# Fitting a helical minibinder to a Rieske domain

How do you cover exposed hydrophobic side chains when they are surrounded by charge? That is the problem posed by our target, a Rieske domain-containing protein from Clupeocephala. The site mixes phenylalanine, leucine and isoleucine with several lysines, an arginine and a glutamate, and it exposes backbone groups whose hydrogen bonds to water must be replaced if they are buried.

Here is the target: MTAHSSKTVLSLDSEAVLSLKDGINFKKSPDDAKCYIIYKENGELKACKNQCKHQGGLFIKDIEDLDGRTVRCTKHFWKLNVSTMQYVNPPDSFTQDELVPSSSCPFLWPSKSDMRNTV

And here is the starting design, a 90-residue minibinder: SMIMNYLKKLAEEGIKISDSKERIKFFRKELYKFLDKNYSLKELKKIFDPDYFESDLEEKMDEFPDDMNVVNDLMAAFMKTLEDLIKKKQ

The predicted pose of the binder on its target:
């Protein structure tokens, strides 16, 4: 019987962390081959799936966003502020599910089903 | 398709440009020339259809480079260029 192990949806090694730009980064996870958004500000990271909550469209950088915090869905052009995880258009209706990093490693994001309270 | 093969080729050229703003400028210039030359307004509107574009992209995603910043810059430039050309040709 295999012991339960934490599944990782996204992990960054030290080289990948150093390659992150301030602002919006797009990464393909080596762990599940899916695309993720990583937002870097003041040395801190936020992450979410590159998948719009509306109908699963791909997010792309919003070229017209001067603050560098907004991505736009390719399907119906919903806009997400990745610094707050709040949808900007339409406003005040939805939030993106932010990945919760490991308490022991801020560059490791386990799957949601493996997020258990540990003491 | 002809457009997906072009996008894959352009993505490979974009890897060589490290600065995102320069990369997007390069993509927009090349995409404008290609799309304006090869497609009518009616065809551009069909390409702009979100179900058409995203479905074809998902099918061929493994053929694109793994650098998602480059690929995303390309997709952002592509969508903006389509929008601009549709507006121009109306």
């Amino acid at each position: 019987m295999t012991a339960h192990s934490s599944k990782t949806v996204l992990s960054l090694d030290s080289e990948a962390v150093l390659s992150l730009k301030d602002g919006i980064n797009f990464k393909k996870s080596p762990d599940d081959a899916k695309c993720y958004i990583i937002y870097k500000e003041n040395g801190e990271l936020k992450a979410c799936k590159n998948q719009c909550k509306h109908q699963g469209g791909l997010f792309i950088k919003d070229i017209e966003d001067l603050d560098g915090r907004t991505v736009r869905c390719t399907k119906h052009f919903w806009k997400l502020n990745v610094s707050t995880m709040q949808y900007v258009n339409p406003p005040d209706s939805f939030t993106q599910d932010e990945l919760v990093p490991s308490s022991s490693c801020p560059f490791l994001w386990p799957s949601k089903s493996d997020m258990r309270n540990t003491v | 398709s002809m457009i997906m093969n072009y996008l894959k080729k352009l993505a490979e050229e974009g890897i060589k440009i490290s600065d995102s703003k320069e990369r997007i400028k390069f993509f927009r210039k090349e995409l404008y020339k290609f799309l304006d030359k090869n497609y009518s307004l009616k065809e551009l509107k069909k390409i702009f259809d979100p179900d058409y574009f995203e479905s074809d992209l998902e099918e061929k995603m493994d053929e694109f480079p793994d650098d998602m910043n480059v690929v995303n810059d390309l997709m952002a430039a592509f969508m903006k260029t389509l929008e601009d050309l549709i507006k121009k040709k109306q």

All structures here are computed, and each mutation's effect is judged from a predicted interface, with nothing measured.

At the outset, the binder's helix 5 runs along the site. Its M68 lies against the target's F26, K27, K28 and C35, while its N69 and N72 hydrogen-bond to the target's backbone. From helix 4, the binder's E54 bonds to the backbone of the target's L58, and its D62 pairs with the target's K28.

Every mutation is in the binder. Each step is built on, and compared with, the best design so far, which we call the baseline.

## M61E and D73E

We begin with M61E and D73E, and the modelled interaction gets weaker. In helix 4, M61 grazes the target's C35, whereas E61 grazes A33. In helix 5, lengthening D73 moves its light contact from the target's K61 to K21. Neither glutamate finds a salt bridge, and the binder's S20 loses its hydrogen bond to the target's K61, which may contribute. We keep the starting design.

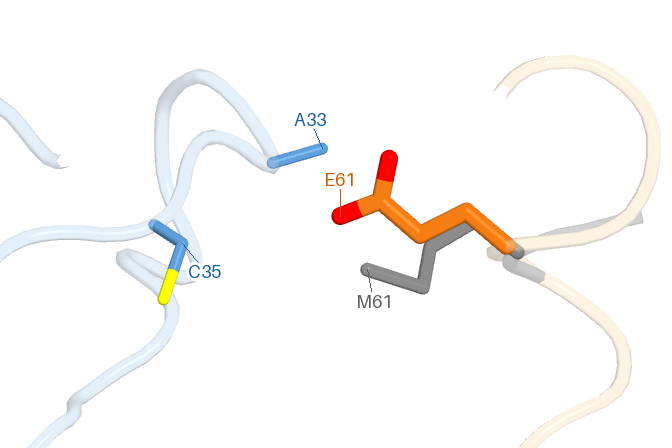
M61E beside the target's A33 and C35, with the old side chain gray, the new one orange and target residues blue, as in every close-up. Only one of the repeated predictions is pictured each time, with dashes for its possible hydrogen bonds; some don't hold up in repeat predictions, and the text doesn't count them.

## S20T and D62E

S20T with D62E gives a poorer predicted binder. In helix 2, T20 hydrogen-bonds to the target's K21, where serine bonded to K61. E62 keeps the charge of aspartate but loses the salt bridge to the target's K28. Even conservative changes can redirect polar contacts, though we cannot say which matters here. The baseline stays.

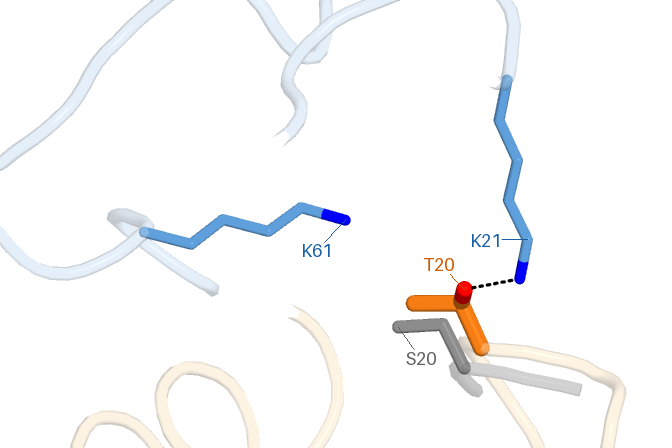
S20T with the target's K21 and K61.

## L57Y and M61E

The combination of L57Y and M61E is predicted to be tolerated, with no real gain. In helix 4, Y57 only brushes the target's L58, as leucine did. This time E61 forms a salt bridge with the target's K28, so a new ion pair is no guarantee of progress. Neither mutation is kept.

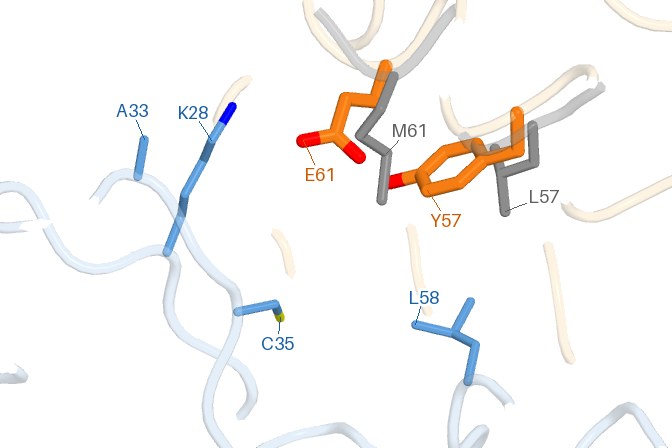
M61E and L57Y with the target's K28, A33, C35 and L58.

## M75Y and M79E

With M75Y and M79E, both in helix 5, the modelled interaction gets stronger. E79 still rests against the target's I60, as methionine did, and adds a salt bridge to R72. Glutamate suits such a boundary, with methylenes for the isoleucine and a carboxylate for the arginine.

Y75, like M75, only skims the target's I60. Yet helix 4 gains contacts, with the binder's F53 meeting the target's T74 and its E54 and L57 meeting L58. The ring may help seat that helix, although the two mutations are not tested separately. Both enter the new baseline.

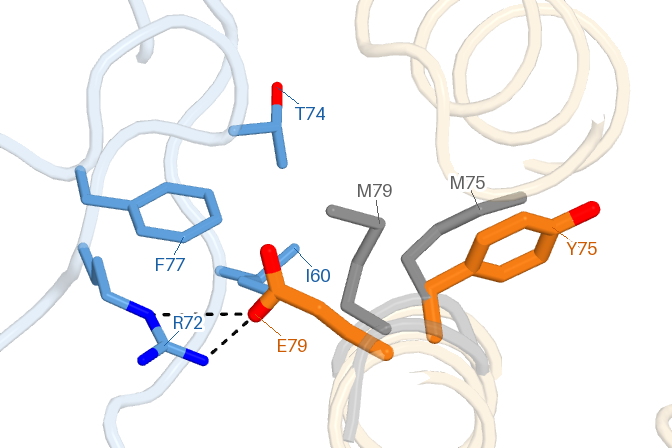
M79E and M75Y with the target's I60, R72, T74 and F77.

## M61E and A76S

Now M61E comes with A76S, and the result is a far poorer predicted binder. In this baseline, M61 sits against the target's C35, and A76 in helix 5 lies lightly over its I60, K61 and I63. Both mutations add polarity near nonpolar surface, which could be costly. But the variant cannot be placed reliably on the target, so we have no new contacts to interpret. We discard it.

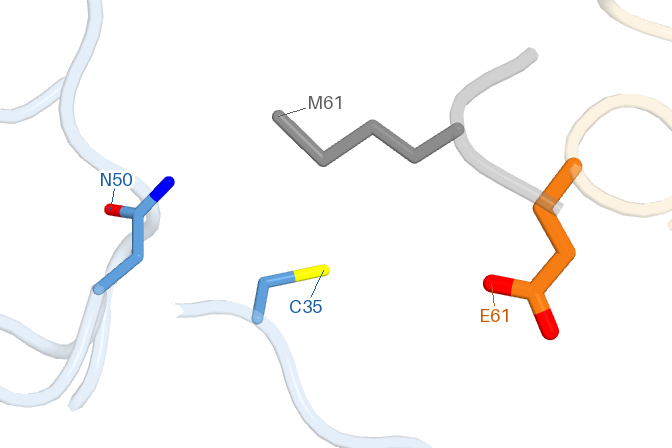
M61E, with the variant laid onto the earlier design's pose, beside the target's C35 and N50.

## E58K and A76S

E58K together with A76S is predicted to be severely damaging. In helix 4, K58 keeps glutamate's contact with the target's L58 and adds a hydrogen bond to the G56 backbone. S76 bonds to the backbone of the target's K61. Meanwhile, the binder's L57 leaves the target's L58, and its N69 loses a bond to N25. Perhaps the new bonds fail to repay desolvation, or the extra positive charge sits badly among the target's lysines. The baseline holds.

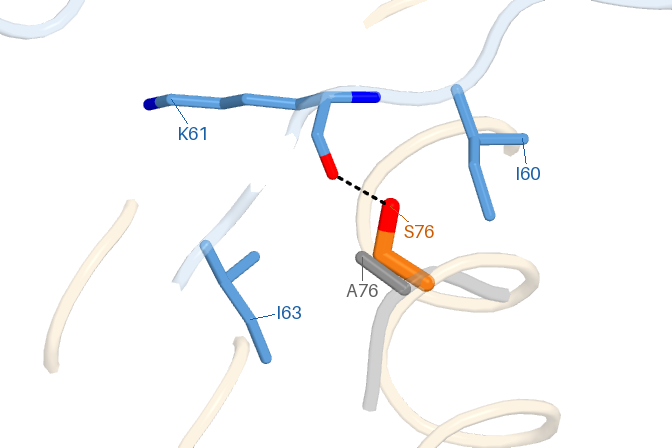
A76S with the target's I60, K61 and I63.

## N69E and E79D

When we make N69E and E79D, the modelled interaction gets much weaker. E69 still bonds to the backbone of the target's F26, now touches that residue more closely, and trades the hydrogen bond to N25 for a salt bridge with K21. D79 preserves the contacts with the target's I60 and R72.

Those local changes hardly explain the drop. Losses elsewhere, including the binder's I24 against the target's I63, suggest a subtly shifted fit. Neither mutation goes forward.

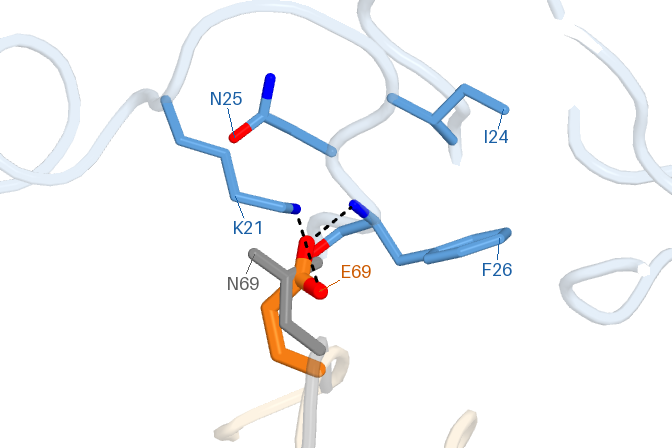
N69E with the target's K21, I24, N25 and F26.

## S20E and E54L

Next come S20E and E54L, which make a poorer predicted binder. E20 turns a hydrogen bond with the target's K61 into a salt bridge. E54, however, has been nestling against the target's G57, L58 and K75, hydrogen-bonding to T74 and the L58 backbone, and pairing with K75. Leucine can make none of those polar bonds and merely brushes T74. That loss is the likelier cause, and we keep the baseline.

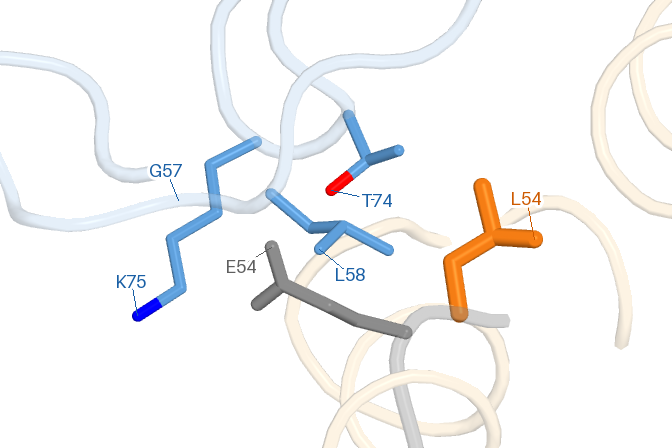
E54L with the target's G57, L58, T74 and K75.

## Y75L and E83Q

Y75L plus E83Q is predicted to be highly damaging. Position 83 in helix 5 has no consistent target contact with either side chain, and L75 only skims the target's L58 and I60. The visible losses are in helix 4, where the binder's F53 and L57 leave the target's T74 and L58, and its E54 loses the salt bridge to K75. This fits an indirect, supporting role for tyrosine. The baseline is unchanged.

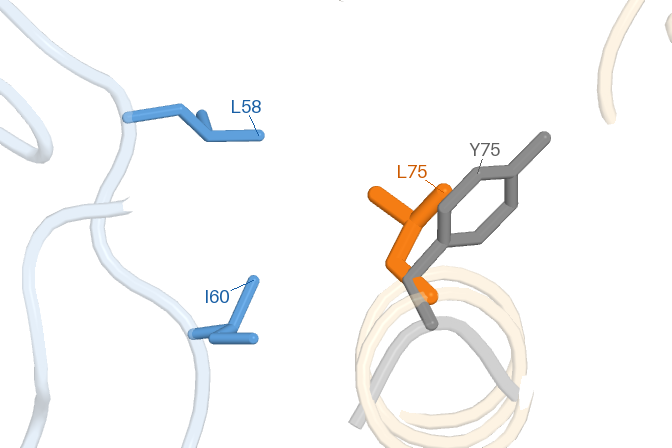
Y75L with the target's L58 and I60.

## S55N and N72Q

The modelled interaction gets far weaker with S55N and N72Q. Position 55 in helix 4 has no lasting target contact before or after. N72 fits against the target's F26 and I60 and bonds to the backbone of F59 and K61. Glutamine, a methylene longer, keeps F26 and K61 but loses F59 and I60. The amide's reach probably matters, and we set the variant aside.

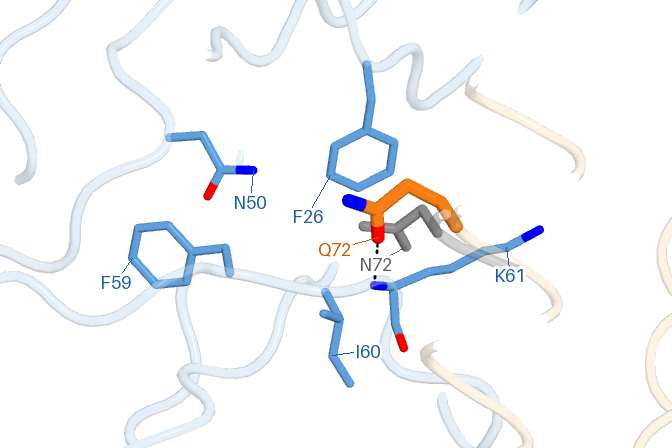
N72Q with the target's F26, N50, F59, I60 and K61.

## M68Q and N72V

M68Q paired with N72V is predicted to be damaging. Q68 follows methionine along the target's F26, K27 and K28, giving up C35 but bonding to the K28 backbone. V72 touches the target's F26, I60 and K61, yet its side chain cannot hydrogen-bond. As with glutamine there, asparagine's backbone bonding is disrupted, a plausible cause of the decline. We retain the baseline.

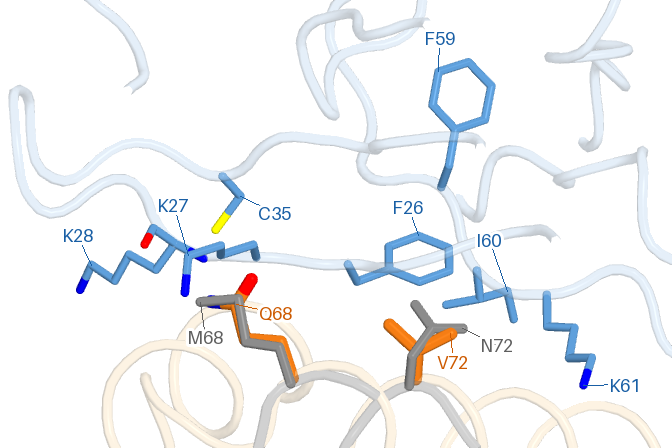
M68Q and N72V with the target's F26, K27, K28, C35, F59, I60 and K61.

## E54S and E83W

With E54S and E83W, the modelled interaction is essentially unchanged. Serine loses the salt bridge to the target's K75 but keeps the hydrogen bonds to T74 and the L58 backbone. W83 only grazes the target's F77. Set beside the leucine variant, this suggests that hydrogen bonding matters more than charge at position 54. The pair is not adopted.

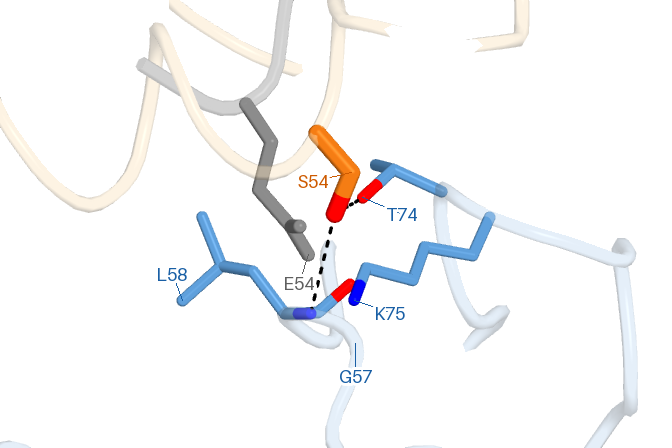
E54S with the target's G57, L58, T74 and K75.

## D51K and E83A

D51K and E83A yield a poorer predicted binder. D51 in helix 4 lies at the fringe of the target's K75. Lysine loses that touch, and the binder's neighbouring P50 also loses contact with K75. A83, like E83, has no regular target partner. Repulsion between the lysines is a reasonable guess. We stay with the baseline.

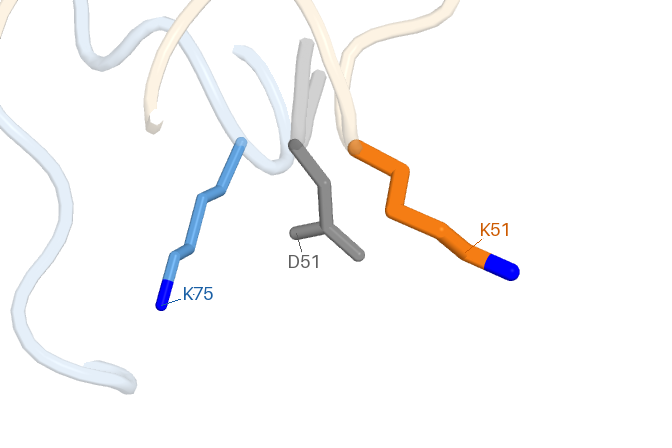
D51K beside the target's K75.

## E54S and K80A

Combining E54S with K80A is predicted to be tolerated, leaving things about level. S54 again keeps its hydrogen bonds to the target's T74 and L58 backbone. In helix 5, A80 gives up lysine's salt bridge to the target's E64 and most of its contact with I63. That ion pair appears dispensable here, though a new one between the binder's D66 and the target's K28 may compensate. The baseline remains.

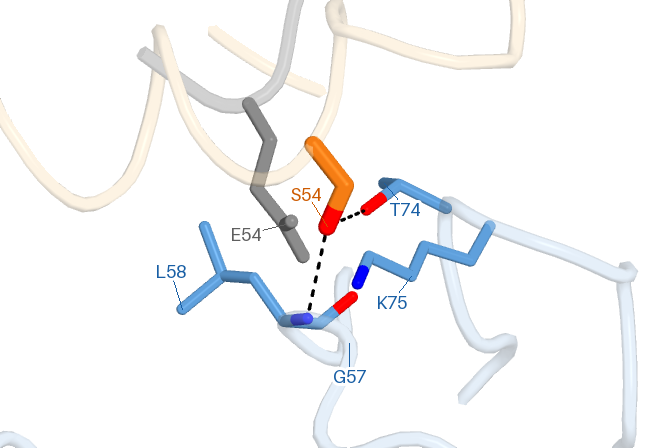
E54S shown against the target's G57, L58, T74 and K75.

## S18K and Y75M

S18K with Y75M makes a much poorer predicted binder. Position 18, in a loop, loses its backbone hydrogen bond to the target's K21. M75 actually sits closer against the target's I60 than tyrosine does, but the binder's E54 loses its packing with the target's G57 and L58 and its salt bridge to K75. Once more, removing the ring coincides with a looser helix 4, though K18 may share the blame. Neither is retained.

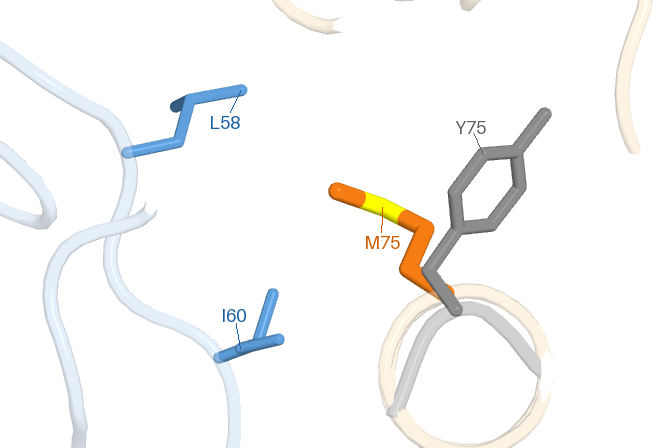
Y75M with the target's L58 and I60.

## D62G and M68Q

D62G and M68Q together are predicted to be advantageous. Glycine gives up the salt bridge to the target's K28. Q68 lies along the target's F26, K27 and K28, without methionine's C35 contact. A polar tip may suit these lysines, but the contacts do not explain the gain, and neither mutation can claim it alone. The result does point toward V72 as the trouble in the earlier Q68 variant. This becomes our baseline.

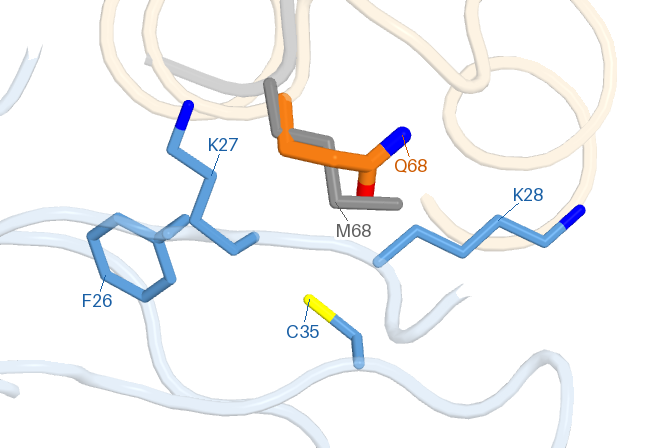
M68Q with the target's F26, K27, K28 and C35.

## A76S and E79M

Under A76S and E79M, the modelled interaction gets much weaker. S76 again bonds to the backbone of the target's K61. M79 keeps contact with the target's I60 but cannot pair with R72, and the binder's F53 and E54 lose packing contacts. Every variant carrying S76 has fared badly, always alongside another mutation, so serine is a strong suspect without being proven responsible. We drop both.

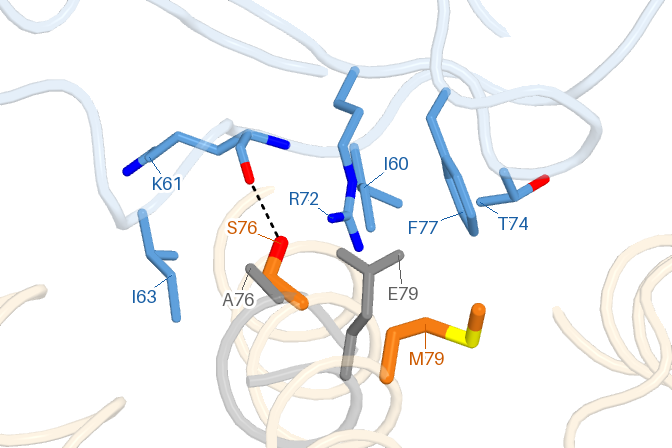
E79M and A76S with the target's I60, K61, I63, R72, T74 and F77.

## The resulting design

The best design overall carries D62G, M68Q, M75Y and M79E. It is a far better predicted binder than the start, and its interface is modelled with confidence.

Here is its sequence: SMIMNYLKKLAEEGIKISDSKERIKFFRKELYKFLDKNYSLKELKKIFDPDYFESDLEEKMGEFPDDQNVVNDLYAAFEKTLEDLIKKKQ

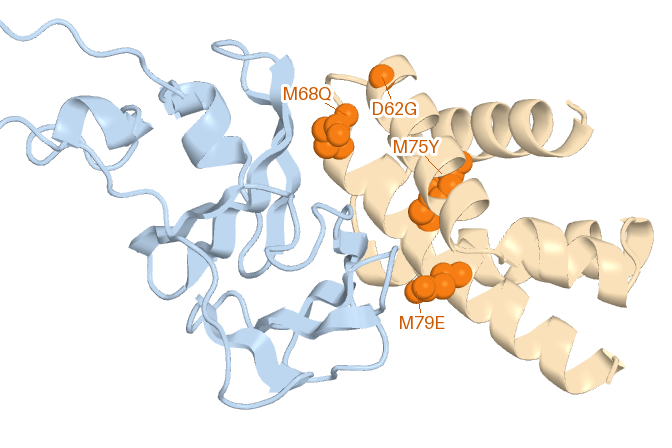
The whole final complex, with the target pale blue, the binder pale orange and side chains that differ from the start as orange spheres.

## What this target wants

Since the mutations come in pairs, these preferences are inferences. The predictions favor a binder whose helices 4 and 5 combine nonpolar contact with well-placed polar groups.

On helix 5, they favor asparagine at 72 for the target's F59 and K61 backbone, asparagine at 69 for its N25 and F26, and alanine at 76. Glutamate at 79 spans the target's I60 and R72, while tyrosine at 75 seems to support helix 4. Glutamine at 68 suits the target's F26 to K28 stretch, at least alongside glycine at 62.

On helix 4, they favor a hydrogen-bonding side chain at 54, glutamate or serine, facing the target's T74 and L58 backbone. The binder's F53, L57 and M61 supply nonpolar contact with the target's T74, L58 and C35.

The predictions discourage serine at 76, glutamine or valine at 72, leucine at 54, and replacing tyrosine at 75 with leucine or methionine. Every variant that adds a lysine also fares worse near this lysine-rich site. Above all, the predictions seem to favor preserving the fit of both helices over simply adding salt bridges or hydrogen bonds.